Student: What surface of the target, an isoprenylcysteine carboxylmethyltransferase family protein, does this minibinder cover?

Target: MPEAHLLGLAAGAVLQRTRPWPLPGPQSAHRLVGLPLFAAGAWRIARAVRAARTTALADPDLLVVTGPYAAARNPMYVGWALLHLGAAVAGGWGWMLVSYPPVAAWMHGEVLREERALDDAFGAEYRRYRAAVPRYLPRLTRSCS

Starting binder: DPLILFFSMFFFLLKRYKERRKFKKKILKKLKKKAKKNKKSKKYLYAKAQQTLSMVDAYFFYEDLHTILFFFILIFFFPSLGR

Computed backbone of the complex, before any changes:
Amino acid sequence: MPEAHLLGLAAGAVLQRTRPWPLPGPQSAHRLVGLPLFAAGAWRIARAVRAARTTALADPDLLVVTGPYAAARNPMYVGWALLHLGAAVAGGWGWMLVSYPPVAAWMHGEVLREERALDDAFGAEYRRYRAAVPRYLPRLTRSCS
Amino acid sequence: DPLILFFSMFFFLLKRYKERRKFKKKILKKLKKKAKKNKKSKKYLYAKAQQTLSMVDAYFFYEDLHTILFFFILIFFFPSLGR
Repeated sequence: MPEAHLLGLAAGAVLQRTRPWPLPGPQSAHRLVGLPLFAAGAWRIARAVRAARTTALADPDLLVVTGPYAAARNPMYVGWALLHLGAAVAGGWGWMLVSYPPVAAWMHGEVLREERALDDAFGAEYRRYRAAVPRYLPRLTRSCS
Repeated sequence: DPLILFFSMFFFLLKRYKERRKFKKKILKKLKKKAKKNKKSKKYLYAKAQQTLSMVDAYFFYEDLHTILFFFILIFFFPSLGR
């Protein structure tokens, strides 16, 4: 997880210990909703870690251009969000859940900064790539008609 | 004390954040230099650059996983002192 997500979760954990704020409803409902979200996030991150380990990050010529990275420019952002939200809901922890919006905004700003650096480095070729590939979620034809 | 554990984790994560940013800058310099060398591979190189930068977060998370889990266990399990 990026450091902002971890800090938000840690701050939420401290607050939850000192001034508990449980989410409404039974714990079974929290588990039913939160665990699938966490599992989906964990699976997306595990796939990304495997891809990173099979690629020499110090040697970019060997980088993988297929799989989830071919469909979205930054699929990791969604994976981190799912882990954060899944953990917060599964535990029924209000403080961890409310820590998500400011963390998500910070992470989005970091992504925008990185995209500006890529635009400066590669110019028009990167701008065409950016126009063709969505930032976070794959462009899906919602209806095949 | 949960606050002591939180601030210890905060400073660890701040250090890792700075290291991660430095690592991304080094990779971007390498990719930019490679784009100047090979015109044909330049088309794929910016897509690879975008993907590499997003993957660095996962790499650092994996590297730090045990330390991260240790801090969260202490915050939840040992509230008095962060030993």

Tutor: Its two helices cover a broad, mostly helical surface. This includes the target's greasy first helix around L6 and A10, a patch around V49 and Y69, the loop from D59 to V64, and a stretch from E110 to Y129 rich in glutamates and aromatic rings. All structures and binding outcomes here are model predictions, not measurements.

Student: With the starting binder as the reference, what does Y46Q do?

Tutor: Computed binding barely moves, so the reference stays. The binder's tyrosine lies against target F122, E125, Y126 and Y129. Glutamine gives up Y129 but hydrogen bonds to the E125 backbone, suggesting that the ring is dispensable.

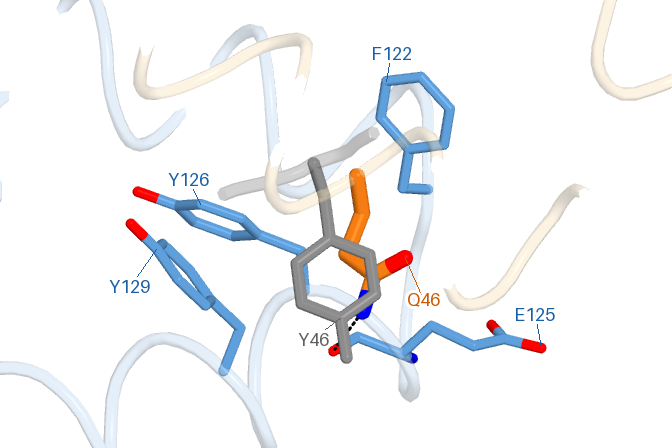
Y46Q beside target F122, E125, Y126 and Y129, with the old side chain gray, the new one orange and target residues blue. Each close-up shows one of several predicted models, with close polar atoms joined by dashes; only those that persist from model to model count as bonds in the text.

Student: What about T52R?

Tutor: It is predicted to boost binding and becomes the reference. Threonine only grazes target L57 and L63, whereas arginine rests on L57 and hydrogen bonds to the backbone of A56, D59 and L62. Its length and hydrogen-bond donors probably suit the loop's exposed carbonyls.

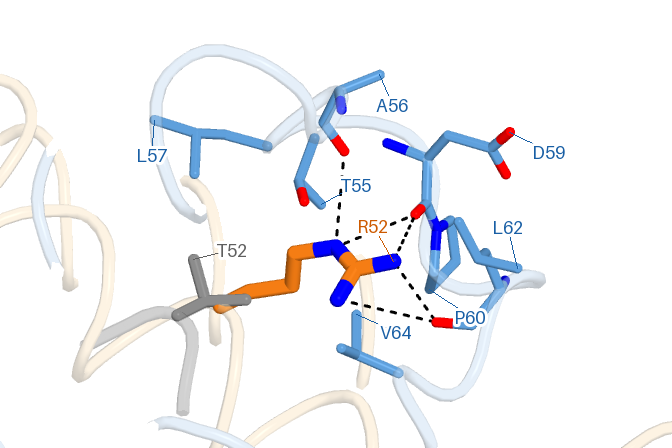
T52R with target A56, L57, D59 and L62.

Student: And Y17I/Y62V?

Tutor: This variant is far less likely to bind, by the model. Isoleucine trades the tyrosine's contact with target E3 and hydrogen bond to E110 for M1 and W106. Valine keeps target V49 but no longer reaches R53. Either shortened side chain could be responsible.

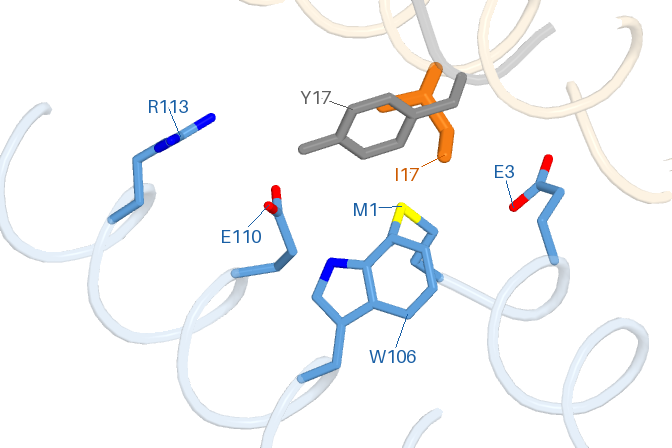
Y17I among target M1, E3, W106 and E110.

Student: How does L31Y/Y46A fare?

Tutor: Computed binding goes up, making this the new reference. Leucine simply leans on target P60, while tyrosine hydrogen bonds to its backbone. Alanine at 46 still touches target F122 and Y126, though it loses E125 and Y129. The new bond may help, but neither mutation appears alone.

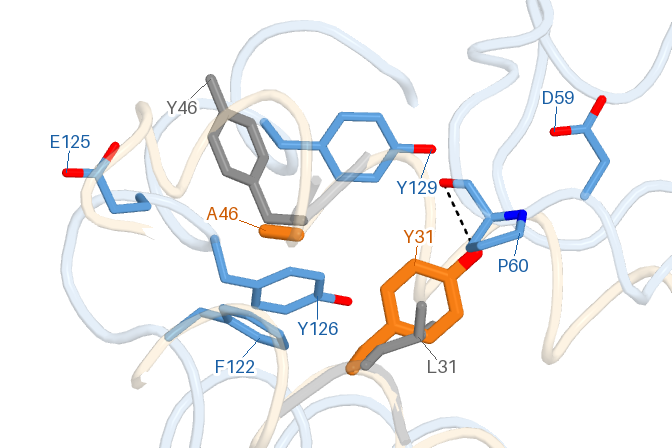
L31Y and Y46A with target P60, F122, E125 and Y126.

Student: What happens with F23P/L28E/F76L/S80E?

Tutor: It is predicted to destabilize the complex severely. The binder's F76 touches target A87, W93 and M96, and leucine retains only W93. E28 settles against target A117, while positions 23 and 80 make no lasting contact before or after. Proline may also disrupt the binder's first helix, so blame is uncertain.

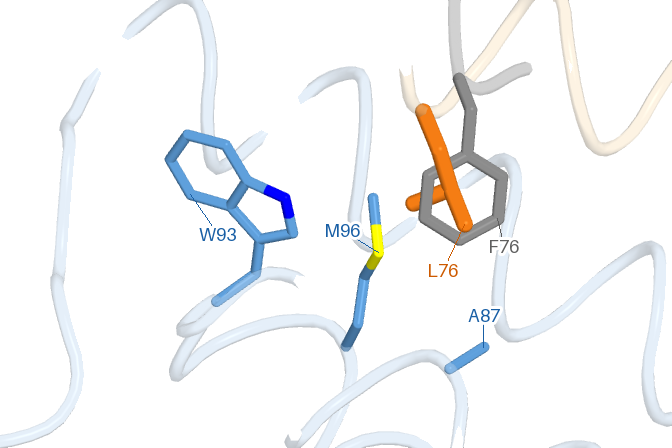
F76L near target A87, W93 and M96.

Student: What is the result for Y17D/Y62F?

Tutor: Computed binding goes down. Aspartate loses the hydrogen bond to target E110 and puts a negative charge near it, which is probably repulsive. At 62, phenylalanine lacks the hydroxyl and moves to target I45, giving up V49 and a hydrogen bond to R53.

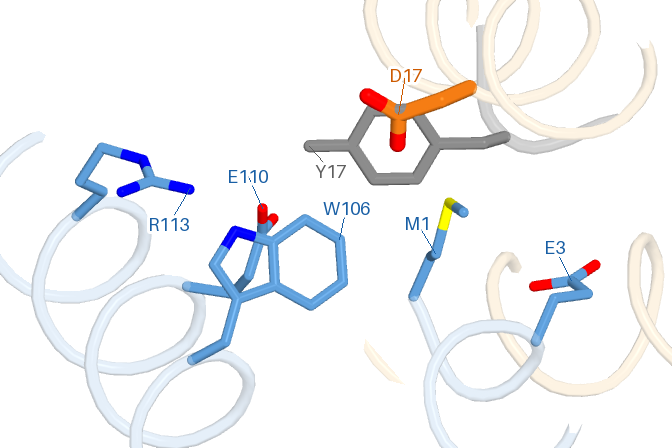
Y17D with target M1, E3 and E110.

Student: And Y17H/A47L/A49W/S80Q?

Tutor: The model finds it much less likely to bind. It cannot place this binder reliably, so the new contacts are unknown. In the reference, Y17 bonds to target E110, and A47 and A49 sit against target Y129 and F122. Larger side chains might not fit where those alanines are.

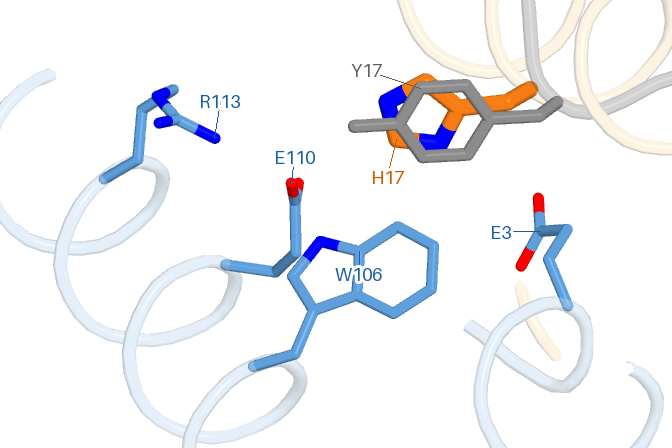
Y17H with target E3, W106, E110 and R113.

Student: How about K30R/Y31K/K42S/S54K?

Tutor: It is predicted to diminish binding. K54 gains a salt bridge with target E114 and a hydrogen bond to N74, but loses serine's bond to the R73 backbone. K31 loses the bond to target P60, S42 lets go of F122 and E125, and position 30 stays uninvolved. The losses apparently outweigh the new charge pair.

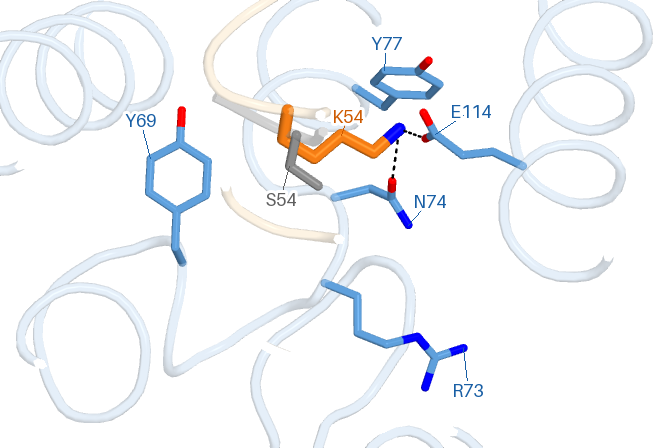
S54K among target Y69, R73, N74 and E114.

Student: What does K48L/F61M do?

Tutor: Computed binding is about level, and the reference stands. Leucine stays against target D61 and L63, but loses L62 and lysine's hydrogen bond to the D61 backbone. Methionine at 61 keeps target I45 and exchanges M1 and V49 for M76 and W80, plausibly an even trade of greasy contacts.

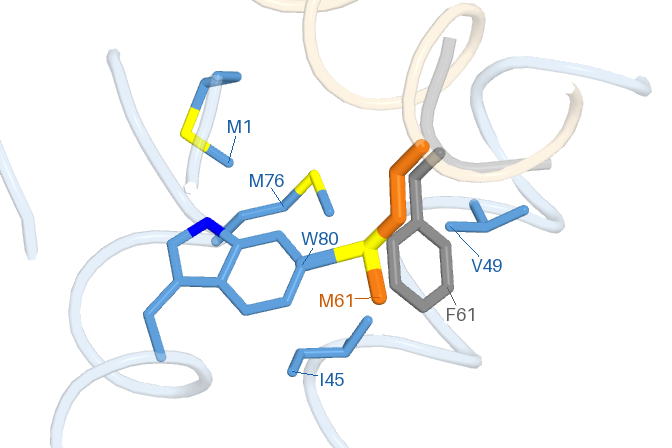
F61M with target I45, V49, M76 and W80.

Student: And K43E?

Tutor: It is about as likely to bind, by the model, and is not kept. Lysine in this binder loop only brushes target E125, while glutamate rests against it and forms a salt bridge with R128. Such pairs may earn little when water competes for them.

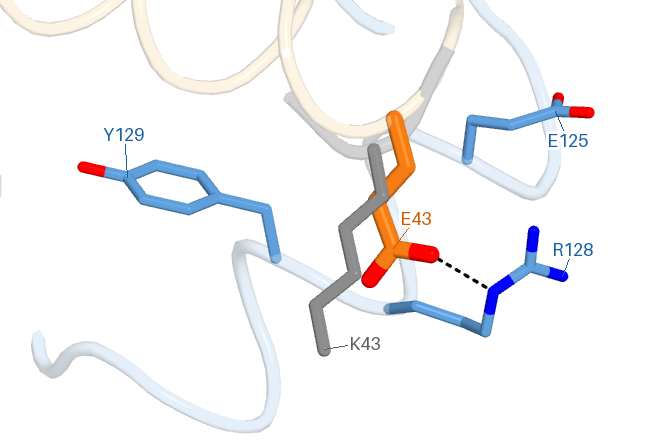
K43E beside target E125 and R128.

Student: What about K32F?

Tutor: Predicted binding hardly changes, so lysine stays. Both side chains lie on target A121, and the ring finds no additional partner.

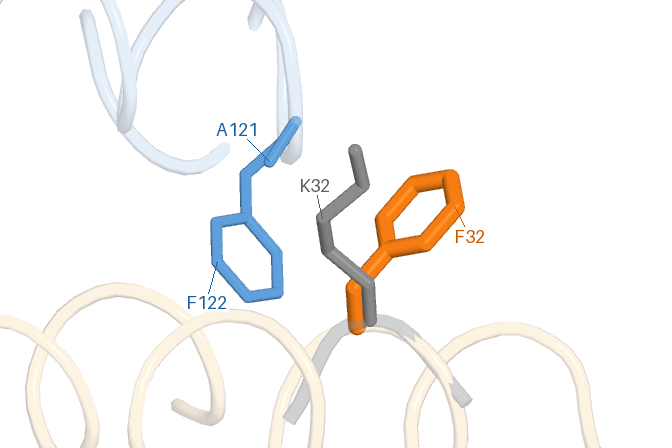
K32F near target A121 and F122.

Student: How does K48M/Y59M/P79A/R83N turn out?

Tutor: It is predicted to stabilize the complex and takes over as the reference. M48 keeps target D61, L62 and L63 without lysine's hydrogen bond. M59 loses a bond to the target's A52 backbone but adds contact with R53. Positions 79 and 83, which only skimmed target R17, now both meet W93, with A79 also on A13, and the binder's F78 gains A13, V14 and R17. Removing proline may let the helix end settle, though no mutation is isolated.

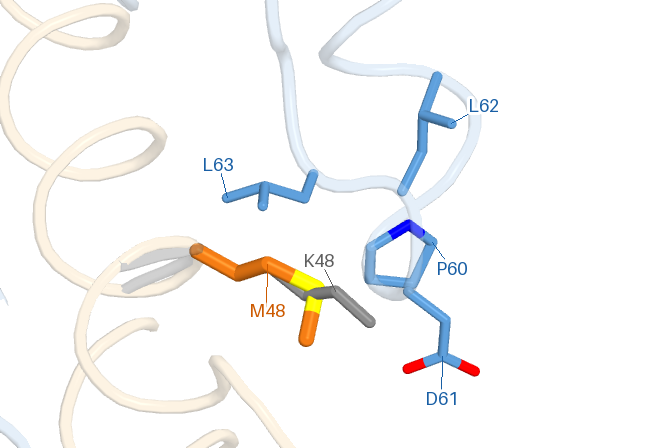
K48M along target P60, D61, L62 and L63.

Student: And F6V/K34W/M55L/I75T?

Tutor: Computed binding falls sharply. V6 still touches target A10, but W34 forfeits the salt bridge with D61, and L55 loses V64. Polar T75 largely withdraws from the greasy patch of target L6, L9 and A10. These losses may add up.

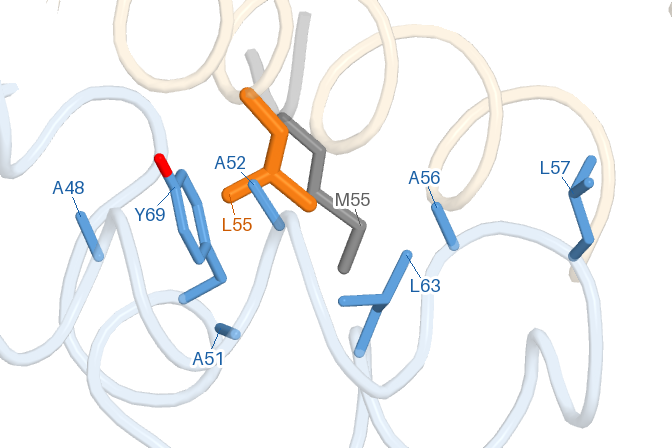
M55L among target A52, L57, L63 and Y69.

Student: What does F72L do?

Tutor: The model finds binding about equally likely, and the reference is unchanged. Phenylalanine touches target L6, L9, F38 and A87, and leucine only L6. The contacts don't explain why that loss costs so little.

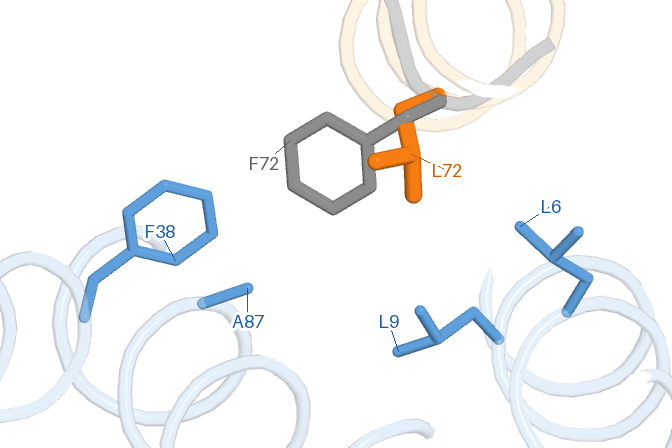
F72L with target L6, L9, F38 and A87.

Student: How about R52N/L53M?

Tutor: Predicted binding drops. Asparagine bonds to the target's P60 backbone in place of arginine's bonds to D59 and L62, while methionine keeps leucine's partners, E114 and L118. Backbone bonds from binder residues 44 to 46 to target E125 also vanish. Given the T52R result, losing arginine is the likelier cause.

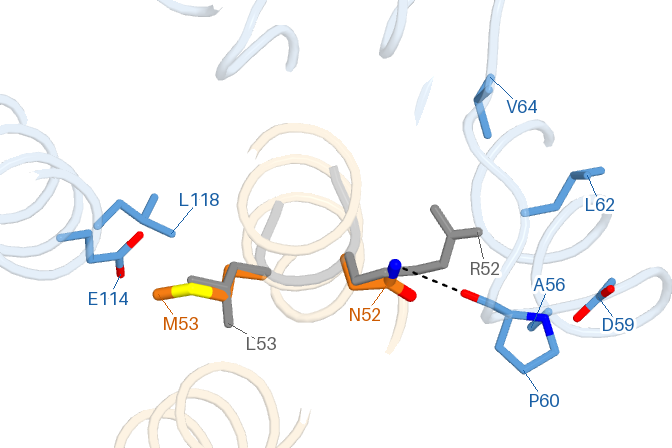
R52N and L53M with target D59, P60, L62, E114 and L118.

Student: And L28N/L53I/M55W/F72L?

Tutor: This is predicted to diminish binding greatly. I53 loses target E114 and L118, N28 drops leucine's faint contacts, and L72 keeps only F38. W55 adds target T55, M76 and a hydrogen bond to Y69, yet its bulk may displace neighboring residues. Since F72L alone is neutral, suspicion falls on the others.

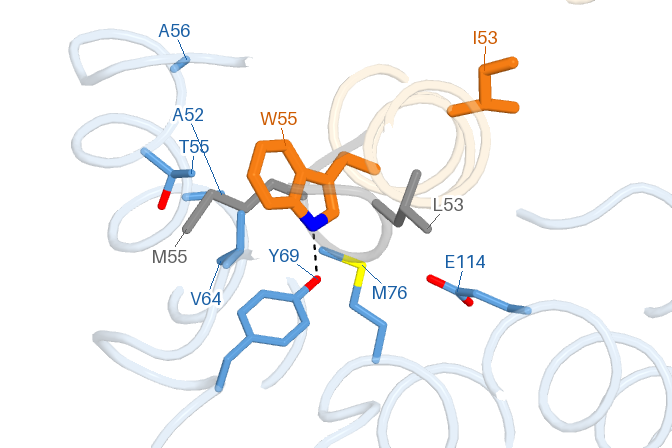
M55W and L53I with target T55, Y69, M76 and E114.

Student: What happens with Y17F?

Tutor: Computed binding holds roughly steady, and tyrosine is retained. Phenylalanine loses target E3 and the hydrogen bond to E110, but lies against E110 and W106, while the binder's R21 gains a salt bridge with E110. The hydroxyl seems optional. The six-membered ring may matter more, although the isoleucine, aspartate and histidine variants all carry other mutations.

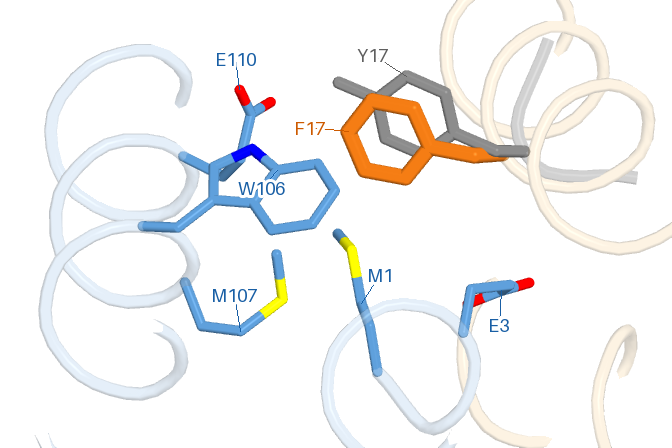
Y17F beside target E3, W106 and E110.

Student: And R20M/L53K/A58Y/F76V?

Tutor: It is far less likely to bind, by the model, which finds no dependable placement. In the reference, R20 pairs with target E3, L53 lies on E114 and L118, A58 nestles against V49 and M76, and F76 touches W93. Removing a salt bridge, crowding the alanine site or altering either greasy contact could each contribute.

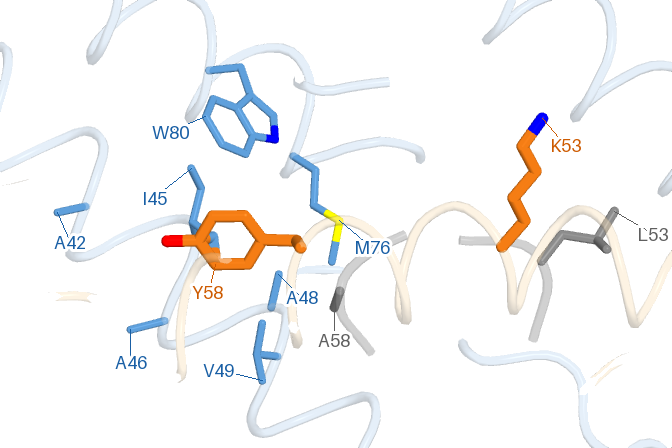
A58Y and L53K with target I45, V49, M76 and W80.

Student: Which design is best overall?

Tutor: The one carrying L31Y/Y46A/K48M/T52R/Y59M/P79A/R83N, which the model finds far more likely to bind than the start, with a confidently predicted interface.

Final binder: DPLILFFSMFFFLLKRYKERRKFKKKILKKYKKKAKKNKKSKKYLAAMAQQRLSMVDAMFFYEDLHTILFFFILIFFFASLGN

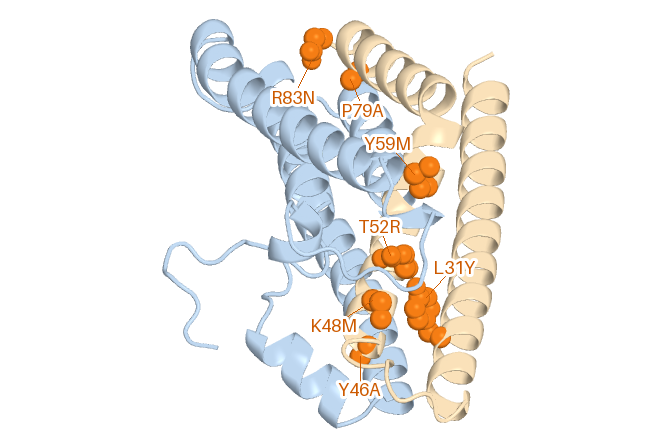
The whole final complex, with the target pale blue, the binder pale orange and side chains that differ from the start as orange spheres.

Student: So what does this target want from a binder?

Tutor: The predictions favor side chains that hydrogen bond to the backbone of the target's loop around P60. Arginine at binder position 52 has the clearest support, and tyrosine at 31 fits the pattern.

With less certainty, they favor tyrosine or phenylalanine at 17 beside target E110, tyrosine at 62 by V49 and R53, leucine at 53 on L118, and methionine at 55 by Y69. Alanine suits 46, 47, 49 and 58, where the binder lies close to the target. Greasy residues at 75, 76 and 78, with alanine at 79, cover the target's first helix and W93, while R20 and K34 pair with target E3 and D61.

Positions 32, 43 and 72 tolerate the changes tried, and an extra salt bridge or ring does not by itself raise computed binding. Judging from variants with several mutations, the things to avoid are negative charge near target E110, proline within the binder's helices, bulk at 47, 49, 55 or 58, and smaller or polar replacements at 75 and 76.